Side-chain swaps in a minibinder against a DUF4258 protein

The target is a DUF4258 domain-containing protein from Thermodesulfobacteriota.

Target sequence: MIEEIRKKVKTGDYRLTLHAFERCVERDISPDELKEVIISGEIIESYPEDKYGPSCLIWGMTERGRILHVQCSLNPIWIITAYDPTLNPEEWDADFKRRQ

Starting binder sequence: QKLSAKTVLRIVRLAQRLLERAIEAFEKVNPEIAKKAREALKALRRFEKQMESAGGDEEVEVDVERFKGSDLDDALWIALQVQGESQELARQ

Predicted starting complex, target first:
């Protein structure tokens, strides 16, 4: 599953929702950071019955060491939202991979 | 999903501001980035006029599956890219 997502992201076969665009602007998340997280990260949650169709939450670290969560749908690939989970540390475990 | 035209216009205008800042920041330092930003800004201004003639309170079908190659989609990606380039420039 993650390998198919990475393949499409590497060829530019993915899109950004308006919500995700606004979130990325507010949070200074660049397209390069989104790509870095998806290519090197791991799926930490799956949402098979999401309103965008099946989607997942990807945890990853940018080249500069920033932890991000990226939610994307699977076919087609839409980036639904992205955020820095360290801004809400009480909602996540120490690794920022599991909800509390 | 459906969004109000008002909401779509707000996001479009946010992208325009990013592109305007990029044009100012890069026109001498990296004219290629400034050129891309101008083209994207032009596309967003066309889209904005279309949305304004449709009425501000009308709900607009923002396709859940945005069309590949649409002027809006391309312009939003460029706006996000130039924000990242501006941050990198500021580090120098």
């Amino acid at each position: 599953m993650i390998e198919e997502i990475r393949k499409k992201v590497k060829t530019g076969d993915y899109r950004l929702t308006l919500h995700a665009f606004e979130r990325c602007v507010e949070r200074d998340i660049s397209p390069d950071e989104l790509k870095e997280v998806i290519i090197s990260g791991e799926i930490i949650e799956s949402y098979p019955e999401d309103k965008y169709g099946p989607s997942c939450l990807i945890w990853g670290m940018t080249e500069r060491g920033r932890i991000l969560h990226v939610q994307c749908s699977l076919n087609p690939i839409w980036i639904i939202t992205a955020y820095d989970p360290t801004l809400n540390p009480e909602e996540w475990d120490a690794d920022f991979k599991r909800r509390q | 999903q459906k969004l109000s035209a008002k909401t779509v216009l707000r996001i479009v205008r946010l992208a325009q501001r990013l592109l305007e800042r990029a044009i100012e920041a890069f026109e001498k330092v990296n004219p290629e980035i400034a050129k891309k930003a101008r083209e994207a800004l032009k596309a967003l201004r066309r889209f904005e006029k279309q949305m304004e003639s449709a009425g501000g309170d009308e709900e607009v079908e923002v396709d859940v599956e945005r069309f590949k190659g649409s002027d809006l989609d391309d312009a939003l990606w460029i706006a996000l890219q130039v924000q990242g380039e501006s941050q990198e420039l500021a580090r120098q």

All structures and binding outcomes here are computational estimates, and none has been measured.

Step 1. Introduced into the starting binder, arginine 66 to tyrosine, glutamine 83 to isoleucine and arginine 91 to proline are a large predicted setback. Gln83 originally lies against target Val25, and Arg91 near target Arg64, but the variant cannot be placed reliably. Proline may disrupt the binder's third helix, although its effect is not isolated. The starting design remains the template, the best design so far.

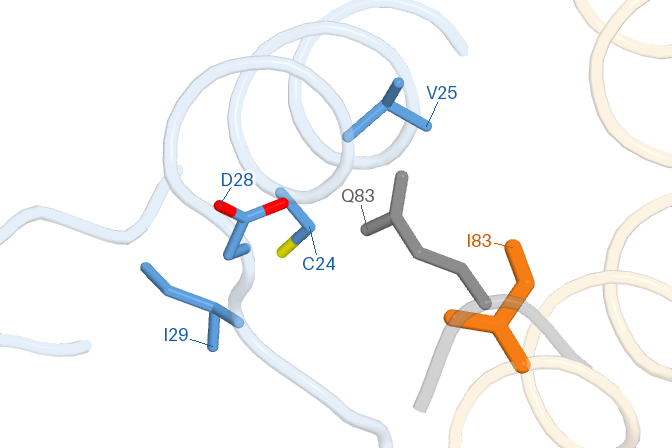
Glutamine 83 to isoleucine, overlaid on the earlier pose, with the old side chain gray, the new one orange, and target Cys24, Val25, Asp28 and Ile29 blue. These views use one predicted model apiece and draw its polar contacts as dashes; the text goes by what most predictions agree on, which may be fewer bonds.

Step 2. With phenylalanine 67 to valine, leucine 76 to phenylalanine and leucine 80 to phenylalanine, the binder is predicted to hold the target about as firmly. Both new rings keep contact with target Phe21, while Phe76 adds target Leu18 and Phe80 trades target Val25 for Leu16, Ser30 and Leu34. Binder Trp77, however, loses target Leu16 and Pro31, so gains and losses may cancel. The template is unchanged.

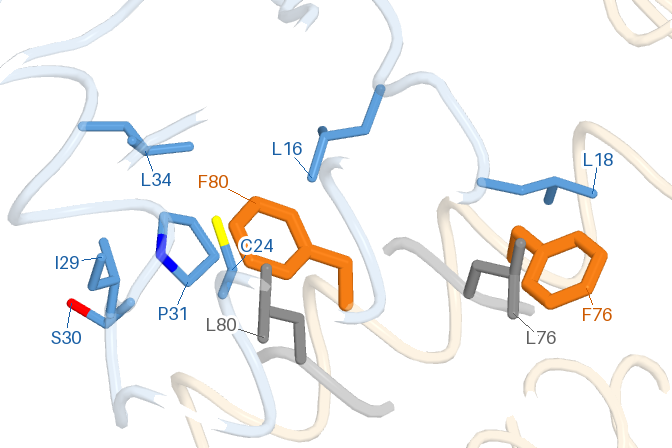
Leucines 76 and 80 to phenylalanine, with target residues including Leu16, Leu18, Pro31 and Leu34.

Step 3. The arginine 66 to lysine variant's predicted affinity stays roughly level with the template's. This loop position keeps its positive charge, and neither side chain makes lasting contact with the target. The swap is not kept.

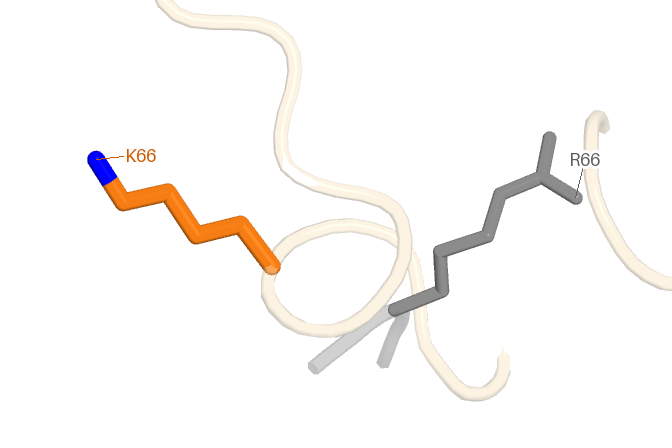
Arginine 66 to lysine, with the old binder overlaid on the new pose and no target residue close enough to draw.

Step 4. Once leucine 14 to tyrosine, phenylalanine 67 to aspartate and lysine 68 to tyrosine are introduced, modelled binding becomes much weaker. The swaps replace a leucine resting on target Val25 and remove a salt bridge to target Asp13. Either could matter, but no dependable complex emerges, and the template stands.

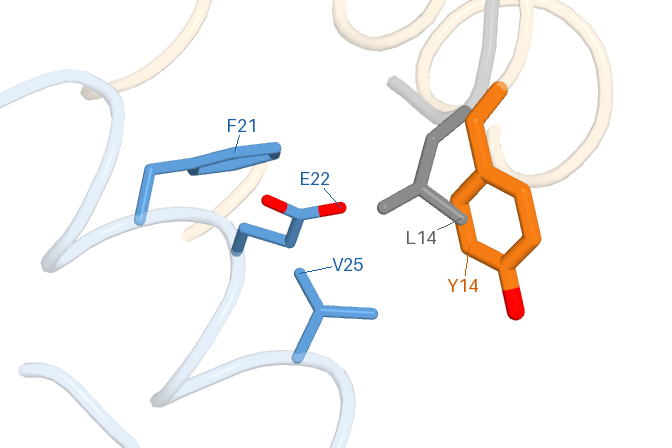
Leucine 14 to tyrosine, overlaid on the earlier pose beside target Phe21, Glu22 and Val25.

Step 5. Together, leucine 14 to tyrosine, arginine 66 to tyrosine and glutamate 88 to glutamine are a large setback for predicted binding. The binder's placement is uncertain, and glutamine lacks the charge that pairs Glu88 with target Arg64. Both tyrosines also appear in earlier setbacks, but neither is tested alone. All three swaps are dropped.

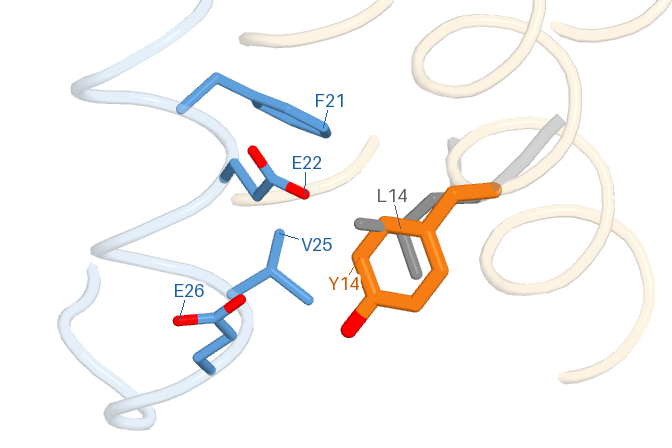
Leucine 14 to tyrosine, overlaid on the earlier pose beside target Phe21, Glu22, Val25 and Glu26.

Step 6. With glutamine 83 to histidine, the binder is expected to hold the target more firmly. Where glutamine packs against target Val25, histidine only grazes Val25 and Asp28. Elsewhere, binder Leu14 gains contact with target Phe21, and binder Asp73 with target Arg15, suggesting that the benefit comes from how the whole binder settles. This variant becomes the template.

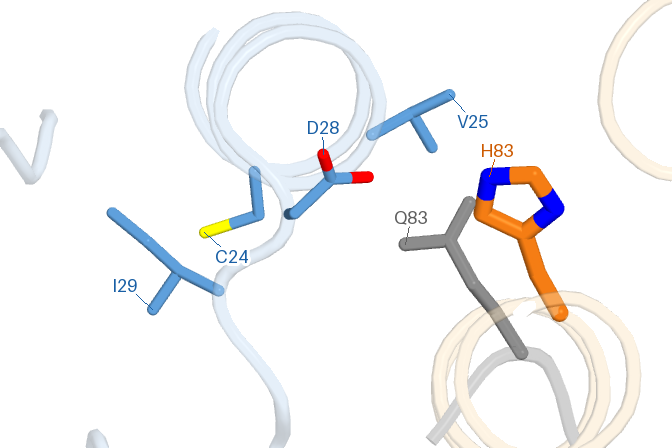
Glutamine 83 to histidine, with target Cys24, Val25, Asp28 and Ile29.

Step 7. For the variant combining aspartate 63 to tyrosine, glycine 69 to serine and histidine 83 to phenylalanine, computed affinity sinks far below the template's. Phe83 rests on target Val25, but positions 63 and 69 lose their faint contacts. Binder Trp77 also leaves target Arg15, and binder Gln87 loses its hydrogen bond to target Asp28. A new salt bridge from binder Arg91 to that aspartate apparently cannot compensate, so the template stays.

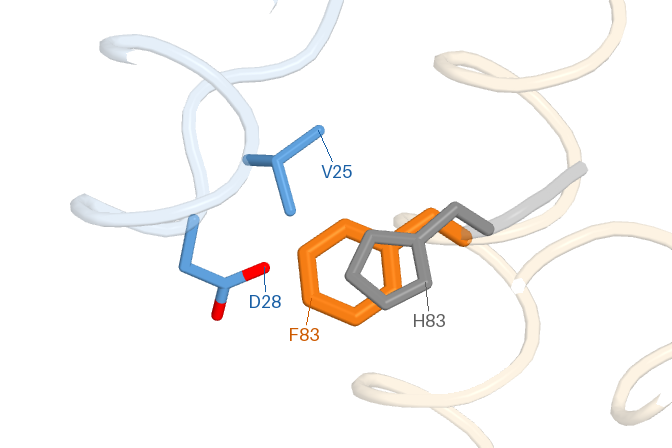
Histidine 83 to phenylalanine, with target Val25 and Asp28.

Step 8. Once glutamine 1 to arginine, isoleucine 11 to leucine and tryptophan 77 to leucine are introduced, the design is predicted to be a much weaker binder. Arg1 brings positive charge near target Lys51, position 11 loses target Phe21, and the smaller Leu77 no longer reaches target Arg15 or Leu34. Repulsion and lost packing may both contribute. The swaps are discarded.

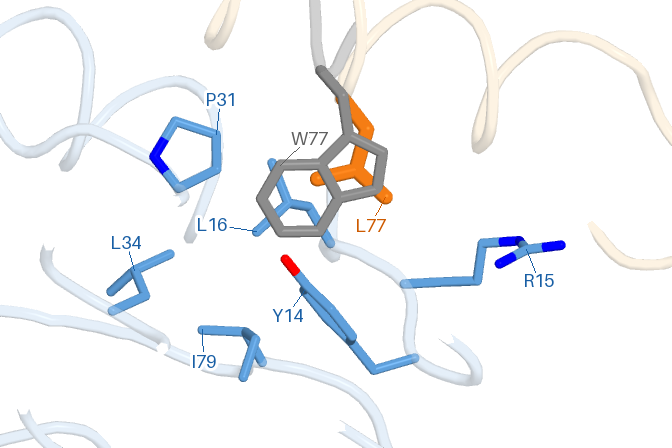
Tryptophan 77 to leucine, with target Tyr14, Arg15, Leu16, Pro31, Leu34 and Ile79.

Step 9. Introduced into the second helix, alanine 43 to isoleucine is a predicted setback and is not kept. Neither residue steadily touches the target, so the contacts do not explain the result.

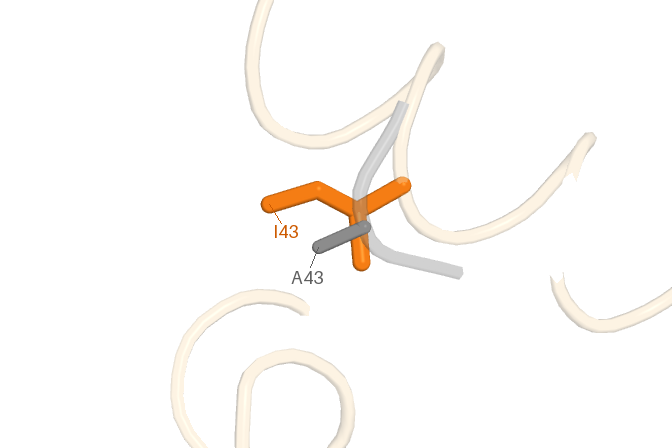
Alanine 43 to isoleucine, with no target residue close enough to draw.

Step 10. With leucine 18 to phenylalanine, the modelled binder holds the target far less firmly. The ring meets target Val25 as leucine does, but binder Leu14 loses target Phe21. This lone swap suggests that extra bulk here disturbs neighbouring packing. The template keeps its leucine.

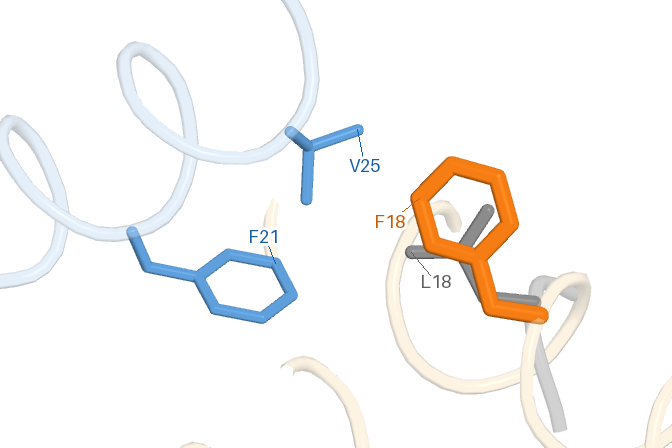
Binder leucine 18 to phenylalanine, with target Phe21 and Val25.

Step 11. For the variant with leucine 18 to phenylalanine, aspartate 73 to glutamate and arginine 91 to tyrosine, expected affinity falls far below the template's. Glutamate lengthens the side chain that forms a salt bridge with target Arg15, but no trustworthy complex shows the consequence. Given step 10, Phe18 alone could account for the drop. Nothing is carried forward.

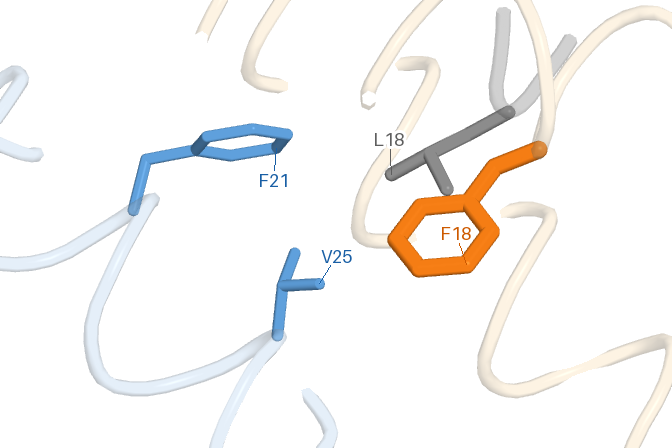
Binder leucine 18 to phenylalanine in this variant, beside target Phe21 and Val25.

Step 12. Once glycine 69 to aspartate, alanine 79 to methionine and arginine 91 to tyrosine are introduced, computed binding becomes much weaker. The small Ala79 already touches target Phe21, so methionine may not fit, though the variant has no reliable placement to confirm this. The template stands.

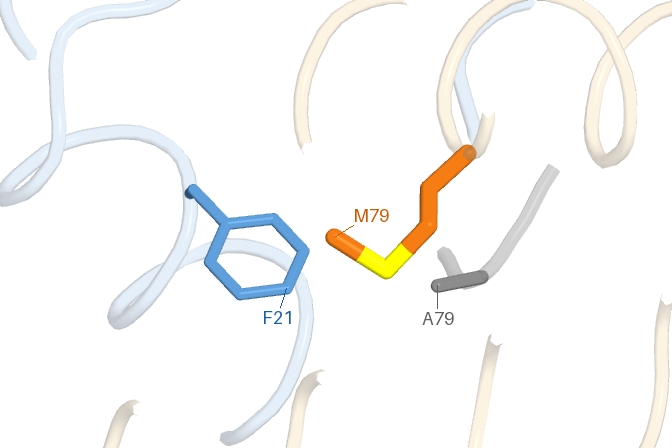
Alanine 79 to methionine, with target Phe21.

Step 13. Introduced together, leucine 3 to proline, alanine 54 to isoleucine and aspartate 73 to glutamine are a predicted improvement. Pro3 keeps the contact with target Leu18, position 54 stays off the interface, and binder Val64 loses target Trp78. Gln73 still lies against target Arg15 but exchanges the salt bridge for a hydrogen bond to the backbone of target Leu16. That bond suits glutamine's amide and may explain the gain, although no swap is isolated. All three enter the template.

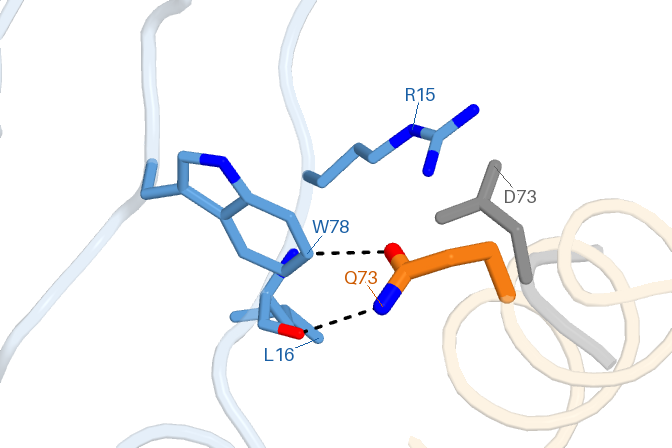
Aspartate 73 to glutamine, with target Arg15, Leu16 and Trp78.

Step 14. With proline 3 to methionine, glutamine 73 to tyrosine and tryptophan 77 to tyrosine, the binder is predicted to hold far less firmly. Met3 keeps target Leu18, and Tyr73 keeps the backbone bond. Tyr77 hydrogen bonds to target Tyr14 but loses target Arg15 and Leu34. Both new rings reach target Phe21 while binder Leu14 and Ala79 leave it, so new contacts may be displacing better ones. The template is unchanged.

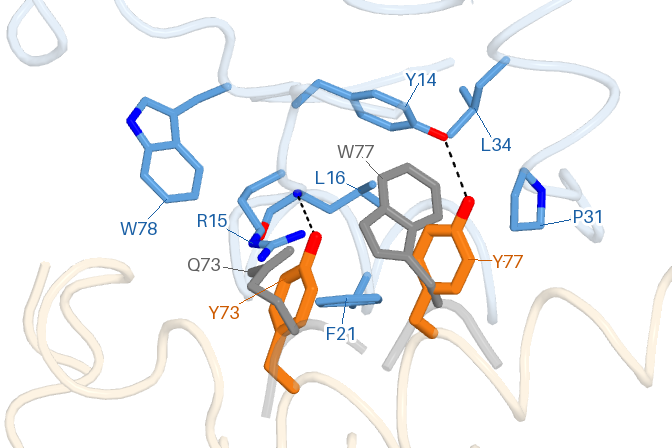
Glutamine 73 and tryptophan 77 to tyrosine, with target residues including Tyr14, Arg15, Leu16 and Phe21.

Step 15. For the variant with arginine 10 to proline, alanine 15 to arginine and leucine 76 to isoleucine, modelled affinity drops far below the template's. No clear binding arrangement emerges. Proline removes the salt bridge to target Glu22 and may distort the first helix, while arginine puts bulk and charge where Ala15, like Leu76, meets target Phe21. None is kept.

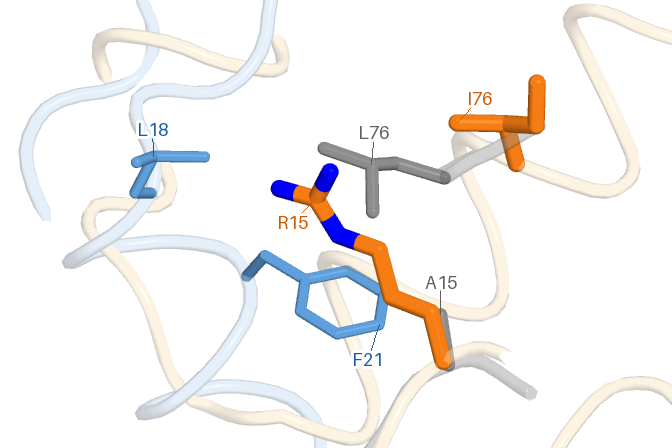
Alanine 15 to arginine and leucine 76 to isoleucine, overlaid on the earlier pose beside target Leu18 and Phe21.

Step 16. Once valine 8 to tryptophan, leucine 76 to aspartate and glutamine 87 to tyrosine are introduced, expected binding becomes much weaker. In the template, these positions meet target Leu18, Phe21 and Asp28 respectively. The variant's contacts are uncertain, but burying aspartate against a nonpolar ring would probably be costly. The swaps are dropped.

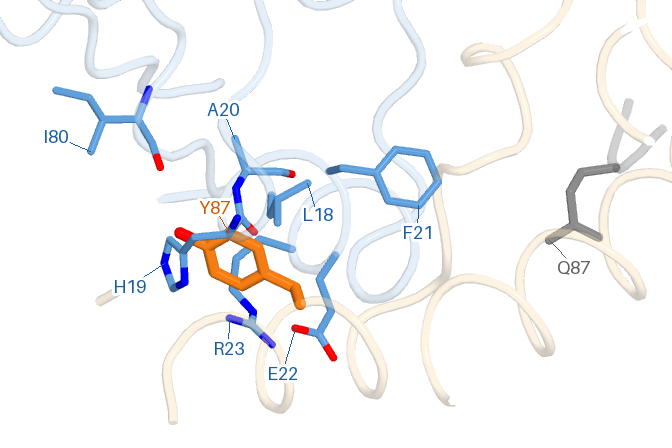
Glutamine 87 to tyrosine, overlaid on the earlier pose, with target residues including His19, Phe21, Glu22 and Arg23.

Step 17. Introduced into the third helix, glycine 84 to alanine is a roughly neutral change for predicted binding. The added methyl group reaches target Ser30, where glycine has no steady contact, but brings no evident benefit. The template keeps glycine.

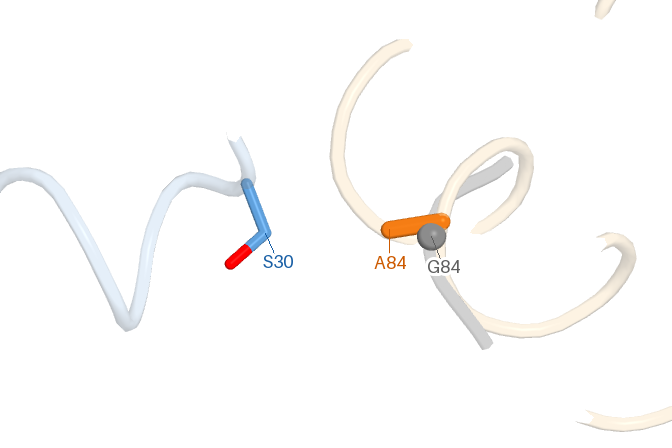
Glycine 84 to alanine, with target Ser30.

The best design is the template from step 13, which carries Pro3, Ile54, Gln73 and His83 and is predicted to bind far better than the start.

Final binder sequence: QKPSAKTVLRIVRLAQRLLERAIEAFEKVNPEIAKKAREALKALRRFEKQMESIGGDEEVEVDVERFKGSDLQDALWIALQVHGESQELARQ

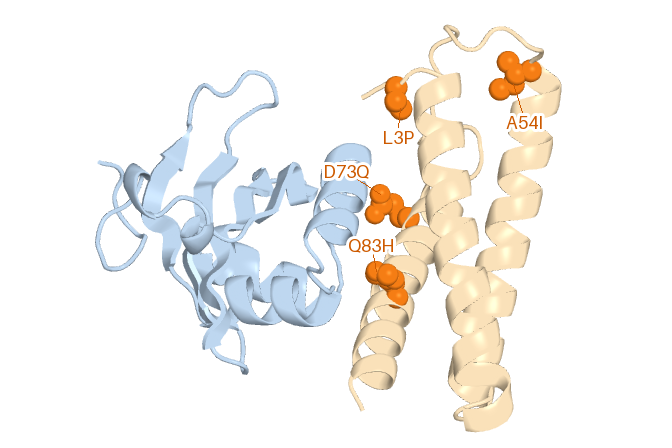
The final complex, with the target pale blue, the binder pale orange and side chains that differ from the start as orange spheres.

For this target, the predictions favor a closely fitted nonpolar face around target Phe21 and Val25. The binder supplies it through aliphatic Ile11, Leu14, Leu18, Leu76 and Leu80 and small Ala15 and Ala79, although phenylalanines at 76 and 80 are tolerated together. Binder Pro3 and Val8 cover target Leu18. Position 77 appears to need tryptophan's broad ring, which spans target Tyr14, Arg15, Leu16, Pro31 and Leu34.

Around that core, the predictions favor histidine at binder position 83 and matched polar partners. Binder Gln73 and Gln87 hydrogen bond to the target's Leu16 backbone and Asp28, while binder Arg10 and Glu88 form salt bridges with target Glu22 and Arg64. Single swaps argue against phenylalanine at binder position 18 and isoleucine at 43. Combined swaps argue, less certainly, against proline within helices, charge or bulk at the core alanines, tyrosine at 14, aspartate at 76 and smaller side chains at 77.